Designing a minibinder for the PpiC domain of SurA

The binder covered two neighboring patches on the PpiC domain of the chaperone SurA from Idiomarina loihiensis. One was a loop bearing valine, isoleucine and leucine, a natural partner for nonpolar side chains. The other was the end of a helix and the loop after it, where small residues left the backbone accessible for hydrogen bonding.

Target sequence: VQEVKARHILIKPSVILSDNKAKEMLNKYREQIASGEKTFAELAREHSADPGSASRGGDLGWARPNKYAPEFKQKVESIEQDTISEPFSTQFGWHIVEVTG

Starting binder, 81 residues: MSEEARERRLGRALERFVAALERDDSAGMERVIREVARREGLMSPEAEEEVLEELREAPTRAHKRNVFKLFLDYLAEEARR

All structures, and the effect of every mutation, were inferred from computational predictions rather than measured.

At the hydrophobic loop, A47 and E50 of the binder's third helix lay against target V15, while binder V51 and the fourth helix's Y74 met target I16. At the other patch, binder P59 and T60, in the loop joining those helices, covered target A49, P51, A54 and S55. Binder T60, H63 and N66 hydrogen-bonded to the backbone of target R45, S48 and E46, respectively. Each mutant was built on and compared with the best design so far, called the baseline.

The first mutant, P59R, left predicted affinity about the same. Proline had rested on target A49, P51 and A54, whereas the long, charged arginine only grazed R45, A54 and S55. Some hydrogen bonds were lost and others formed, including one from binder E50 to the backbone of target V15, so the changes may have cancelled.

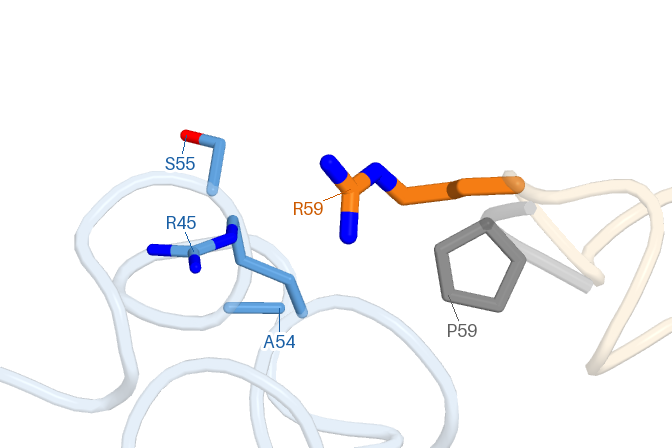
Binder P59R near target R45, A54 and S55, with the old binder laid onto the new pose, the old side chain gray, the new one orange and target residues blue. Throughout, dashed lines are the polar contacts of just the one model drawn; the text follows the consensus of the predictions, so the two can differ.

H63Y, in the fourth helix, also performed like the baseline in silico. The hydrogen bond to target S48 gave way to a backbone-to-backbone bond with E46, and tyrosine lay along target H47, S48 and A49. The site apparently accommodated a larger ring without benefiting.

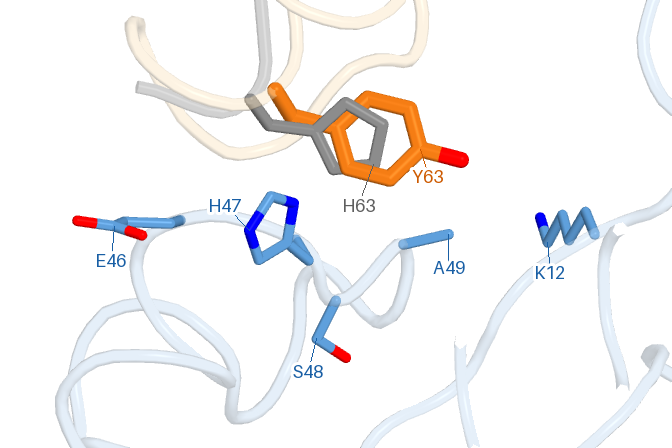
Binder H63Y beside target K12 and E46 to A49.

Combining A47G, P59R and H63Y produced a predicted loss. The binder could not be placed reliably, so its new contacts were unknown. Two of these mutations had been tolerated singly, which did not guarantee tolerance in company.

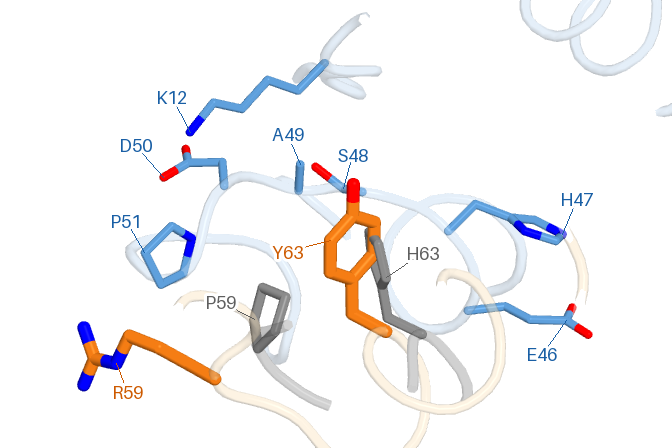
Binder H63Y and P59R with target K12 and E46 to P51.

H63K brought no appreciable predicted change. Lysine kept a hydrogen bond to the backbone of target S48 and added one to R45. Binder L70 reached target L17 and M25, but binder P59 left its patch, perhaps offsetting those additions.

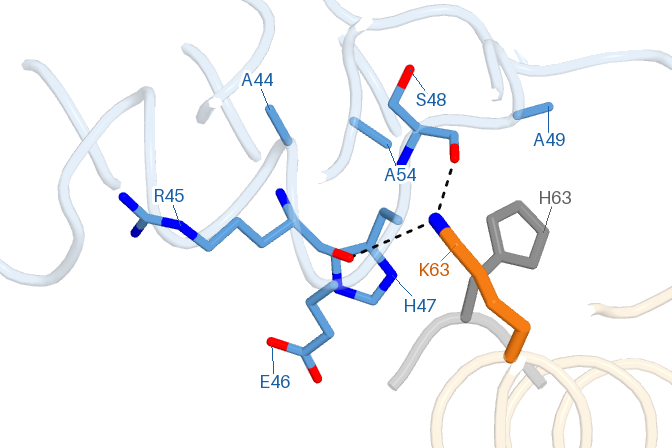
Binder H63K among target A44 to A49 and A54.

The mutant carrying H63W, V67I and Y74I underperformed in silico. It placed a bulky indole where histidine had met target S48 and A49, and altered two side chains near target I16. With no dependable model of the complex, the cause could not be narrowed down.

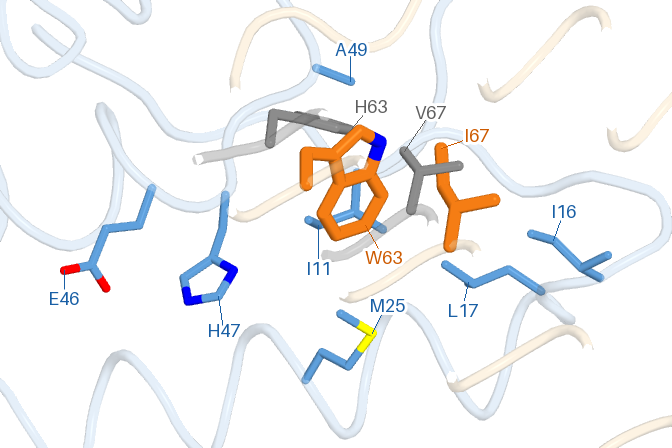
Binder H63W and V67I with target residues including I16, L17, H47 and A49.

Back in the connecting loop, P59H came out roughly level with the baseline. Its modelled placement was uncertain, leaving open whether histidine replaced proline's contacts with target A49, P51 and A54.

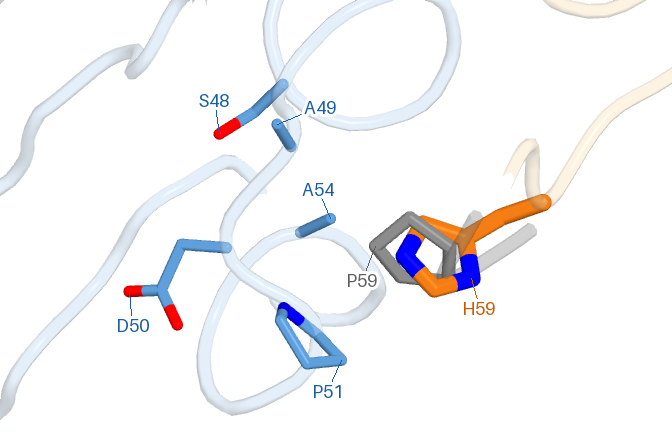
Binder P59H near target S48 to P51 and A54.

P59L was expected to reduce affinity. No reliable arrangement emerged to explain why leucine fared worse than arginine or histidine. Losing proline's rigidity could not be the whole reason, since all three mutations removed it.

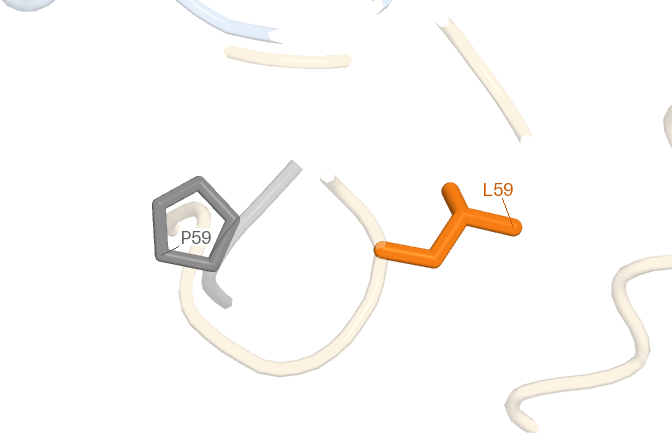
Binder P59L, with the old binder laid onto the new pose and no target residue close enough to draw.

A47G alone was approximately neutral in silico. It removed the methyl group that had touched target V15, and the binder's position became uncertain. Each mutation in the earlier A47G, P59R and H63Y mutant had now been tolerated separately, suggesting that the loss arose from combining them.

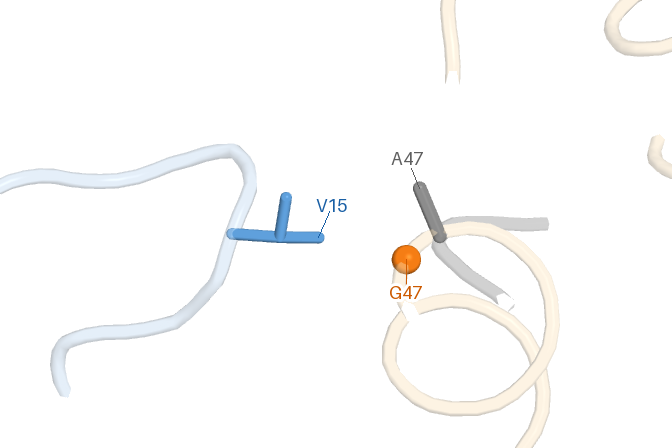
Binder A47G beside target V15.

Together, E50A, T60S and H63A gave a predicted loss. All three trimmed side chains that had contacted the target, at V15, at A54 and S55, and at A49, respectively. Thinning both patches at once was a plausible cause, though no trustworthy structure confirmed it.

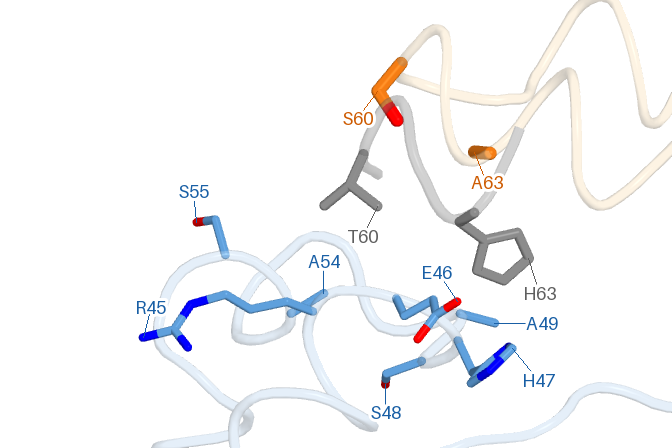
Binder H63A and T60S with target R45 to A49, A54 and S55.

V67L outperformed the starting design in silico and became the baseline. Like valine, leucine only brushed target I16, but binder L70, a turn along the fourth helix, gained contact with target M25. The benefit may have been indirect, through adjusted packing or leucine's greater preference for helices.

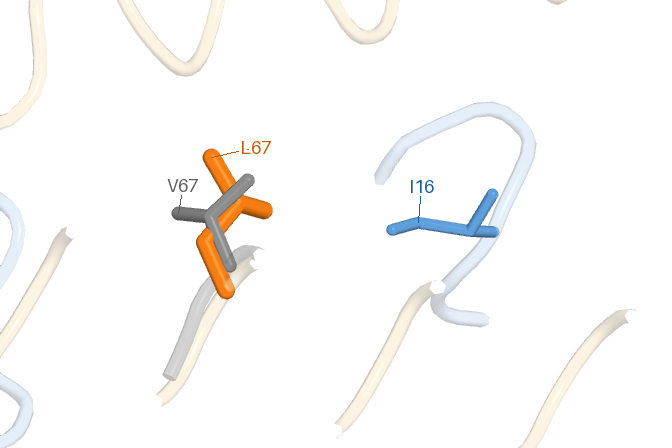
Binder V67L near target I16.

L10Y, in the first helix, made little predicted difference and left the baseline unchanged. Neither leucine nor tyrosine had a persistent contact with the target there.

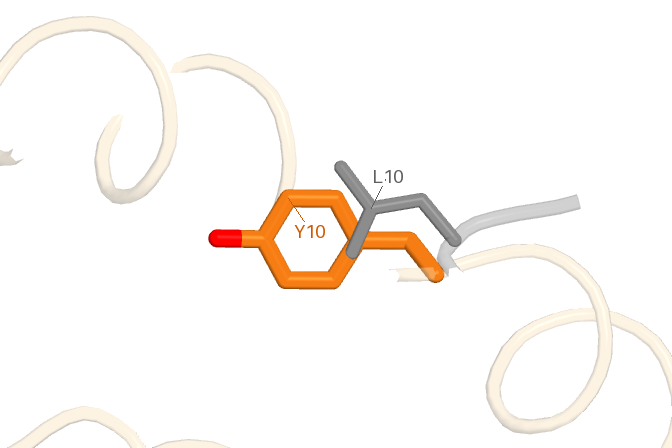
Binder L10Y, with no target residue close enough to draw.

A47I caused a large predicted loss, and the complex could not be modelled with confidence. Alanine had fitted against target V15 and glycine had been tolerated, so the larger, branched isoleucine probably lacked room.

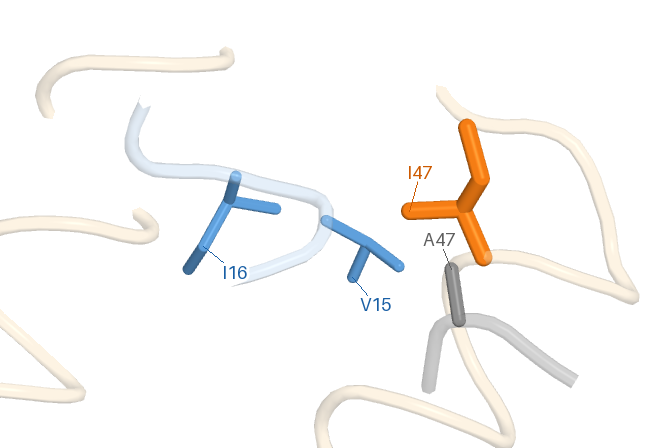
Binder A47I beside target V15 and I16.

L10Y, E54L and H63I together yielded a predicted gain, and all three joined V67L in the baseline. Y10 still made no lasting target contact. In the third helix, E54 had hydrogen-bonded to target S14 in the previous baseline, whereas leucine only skimmed S14 and V15. I63 traded histidine's hydrogen bonds for nonpolar contact with target A49 and P51. Binder E77 also formed a salt bridge with target K21, while binder A47, V51 and P59 gave up some packing. Nonpolar contact at position 63 may have helped, but no single mutation could be credited.

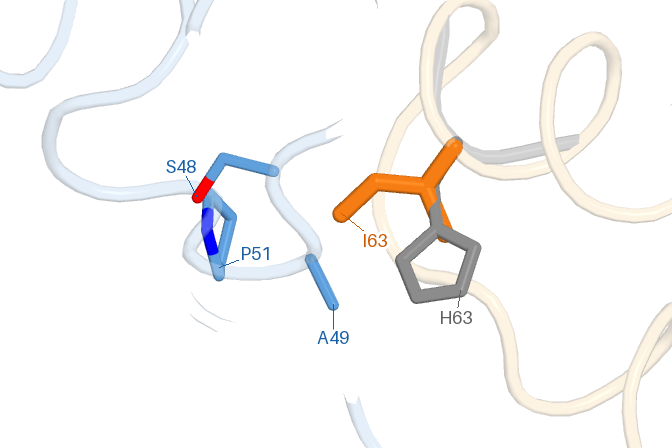
Binder H63I near target S48, A49 and P51, with the old binder laid onto the new pose.

Y74M was expected to reduce affinity sharply. A flexible chain replaced the aromatic ring that had rested on target I16, and no reliable placement remained. The ring's broad, rigid surface probably mattered, which also fitted the loss in the earlier mutant containing Y74I.

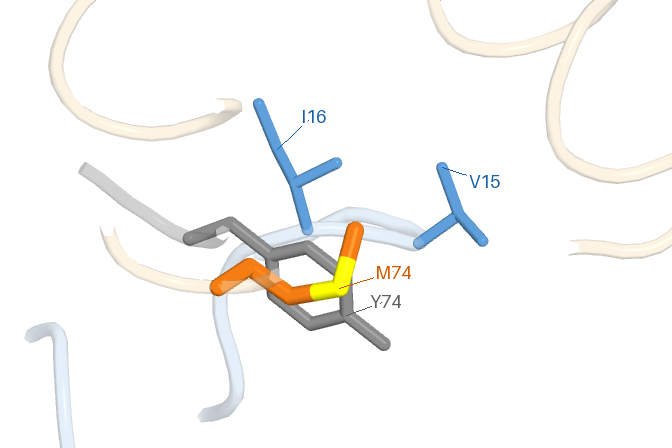
Binder Y74M beside target V15 and I16.

E77W, in the fourth helix, underperformed by a wide margin in silico. The salt bridge to target K21 disappeared, and tryptophan found no lasting partner. Binder I63 left target P51 and binder L70 left target M25, although the third helix gained packing on target S14, V15 and I16. Either the missing charge or the added bulk may have been responsible.

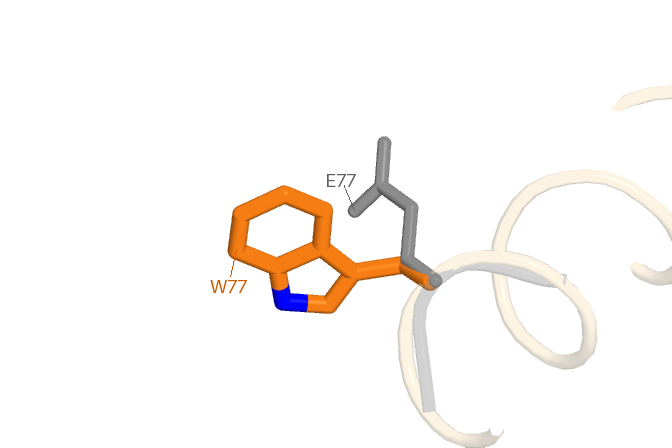
Binder E77W, with the old binder laid onto the new pose and no target residue close enough to draw.

With E50F, T60F and L67E, the predicted loss was large. Bulky rings replaced polar side chains near target V15 and P51, and a charge arrived beside the nonpolar target I16. Crowding or charge burial could have been costly, but the modelled complex was too uncertain to distinguish them.

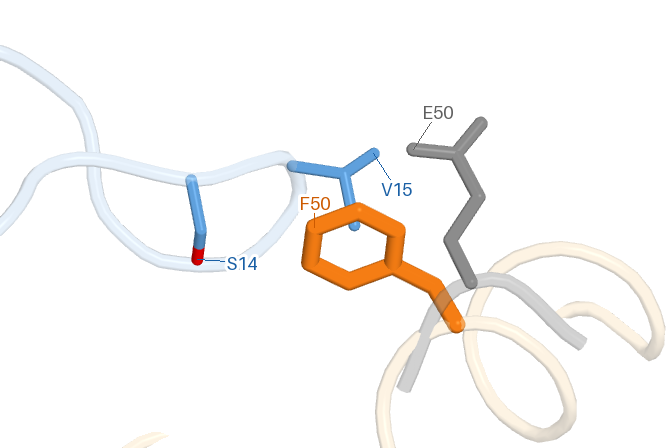
Binder E50F near target S14 and V15.

I63L was expected to enhance affinity and entered the baseline. Isoleucine had met target A49 and P51, whereas leucine met H47 and A49 as the binder shifted. Binder A47 returned to target V15, binder E50 hydrogen-bonded to that residue's backbone, and binder L54 settled on target S14. Binder L70 left target M25, and the salt bridge to target K21 was lost, so neither appeared essential. Since the two side chains are isomers, shape probably made the difference.

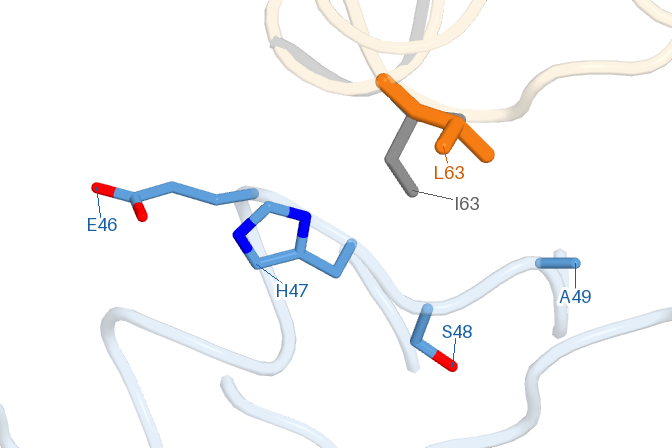
Binder I63L beside target E46 to A49, with the old binder laid onto the new pose.

The E50S, L67G and L70I mutant underperformed severely in silico. Serine still touched target V15 but lost the hydrogen bond to its backbone. Position 67 remained at the edge of target I16, while binder I70 engaged target I16, L17 and M25 more fully than leucine had. Salt bridges formed to target E46 and K21, but binder A47, L54 and P59 lost packing. Glycine may also have destabilized the fourth helix, though the three effects could not be separated.

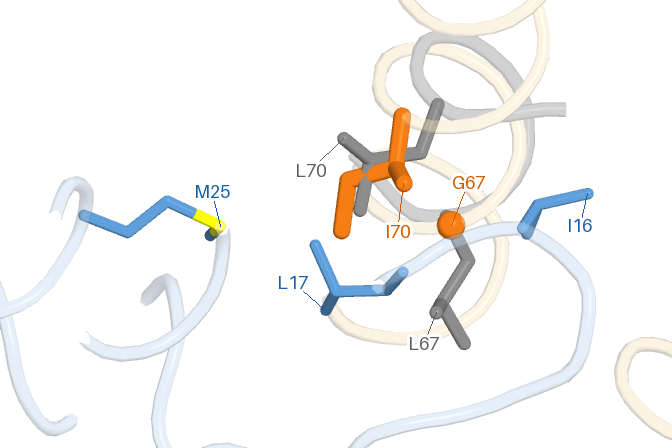
Binder L70I and L67G near target I16, L17 and M25.

The best design carried L10Y, E54L, H63L and V67L. It far outperformed the starting binder in silico, and its interface was predicted with confidence.

Final binder: MSEEARERRYGRALERFVAALERDDSAGMERVIREVARREGLMSPEAEEEVLELLREAPTRALKRNLFKLFLDYLAEEARR

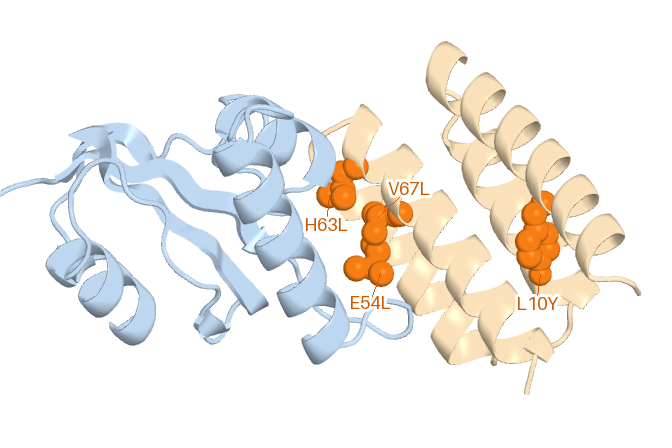
The final complex, with the target pale blue, the binder pale orange and side chains that differ from the start as orange spheres.

At the target's hydrophobic loop, the predictions favored a small residue at binder position 47 against target V15, glutamate at 50 reaching that residue's backbone, and tyrosine at 74 over target V15 and I16. Binder L54 added packing on target S14 and I16, although it was never tested alone. Leucine was preferred to valine at binder position 67, despite little direct contact.

At the second patch, they favored leucine at binder position 63 against target H47 and A49. Around it, binder P59 covered the target loop, binder A62 rested on target E46, and the polar binder residues T60 and N66 hydrogen-bonded to the target backbone. The predictions argued against bulk at binder position 47, leucine at 59, removing the ring at 74 and tryptophan at 77. Glycine and glutamate at 67 were also suspect, though tested only in combinations, and even individually neutral mutations could add up to a predicted loss.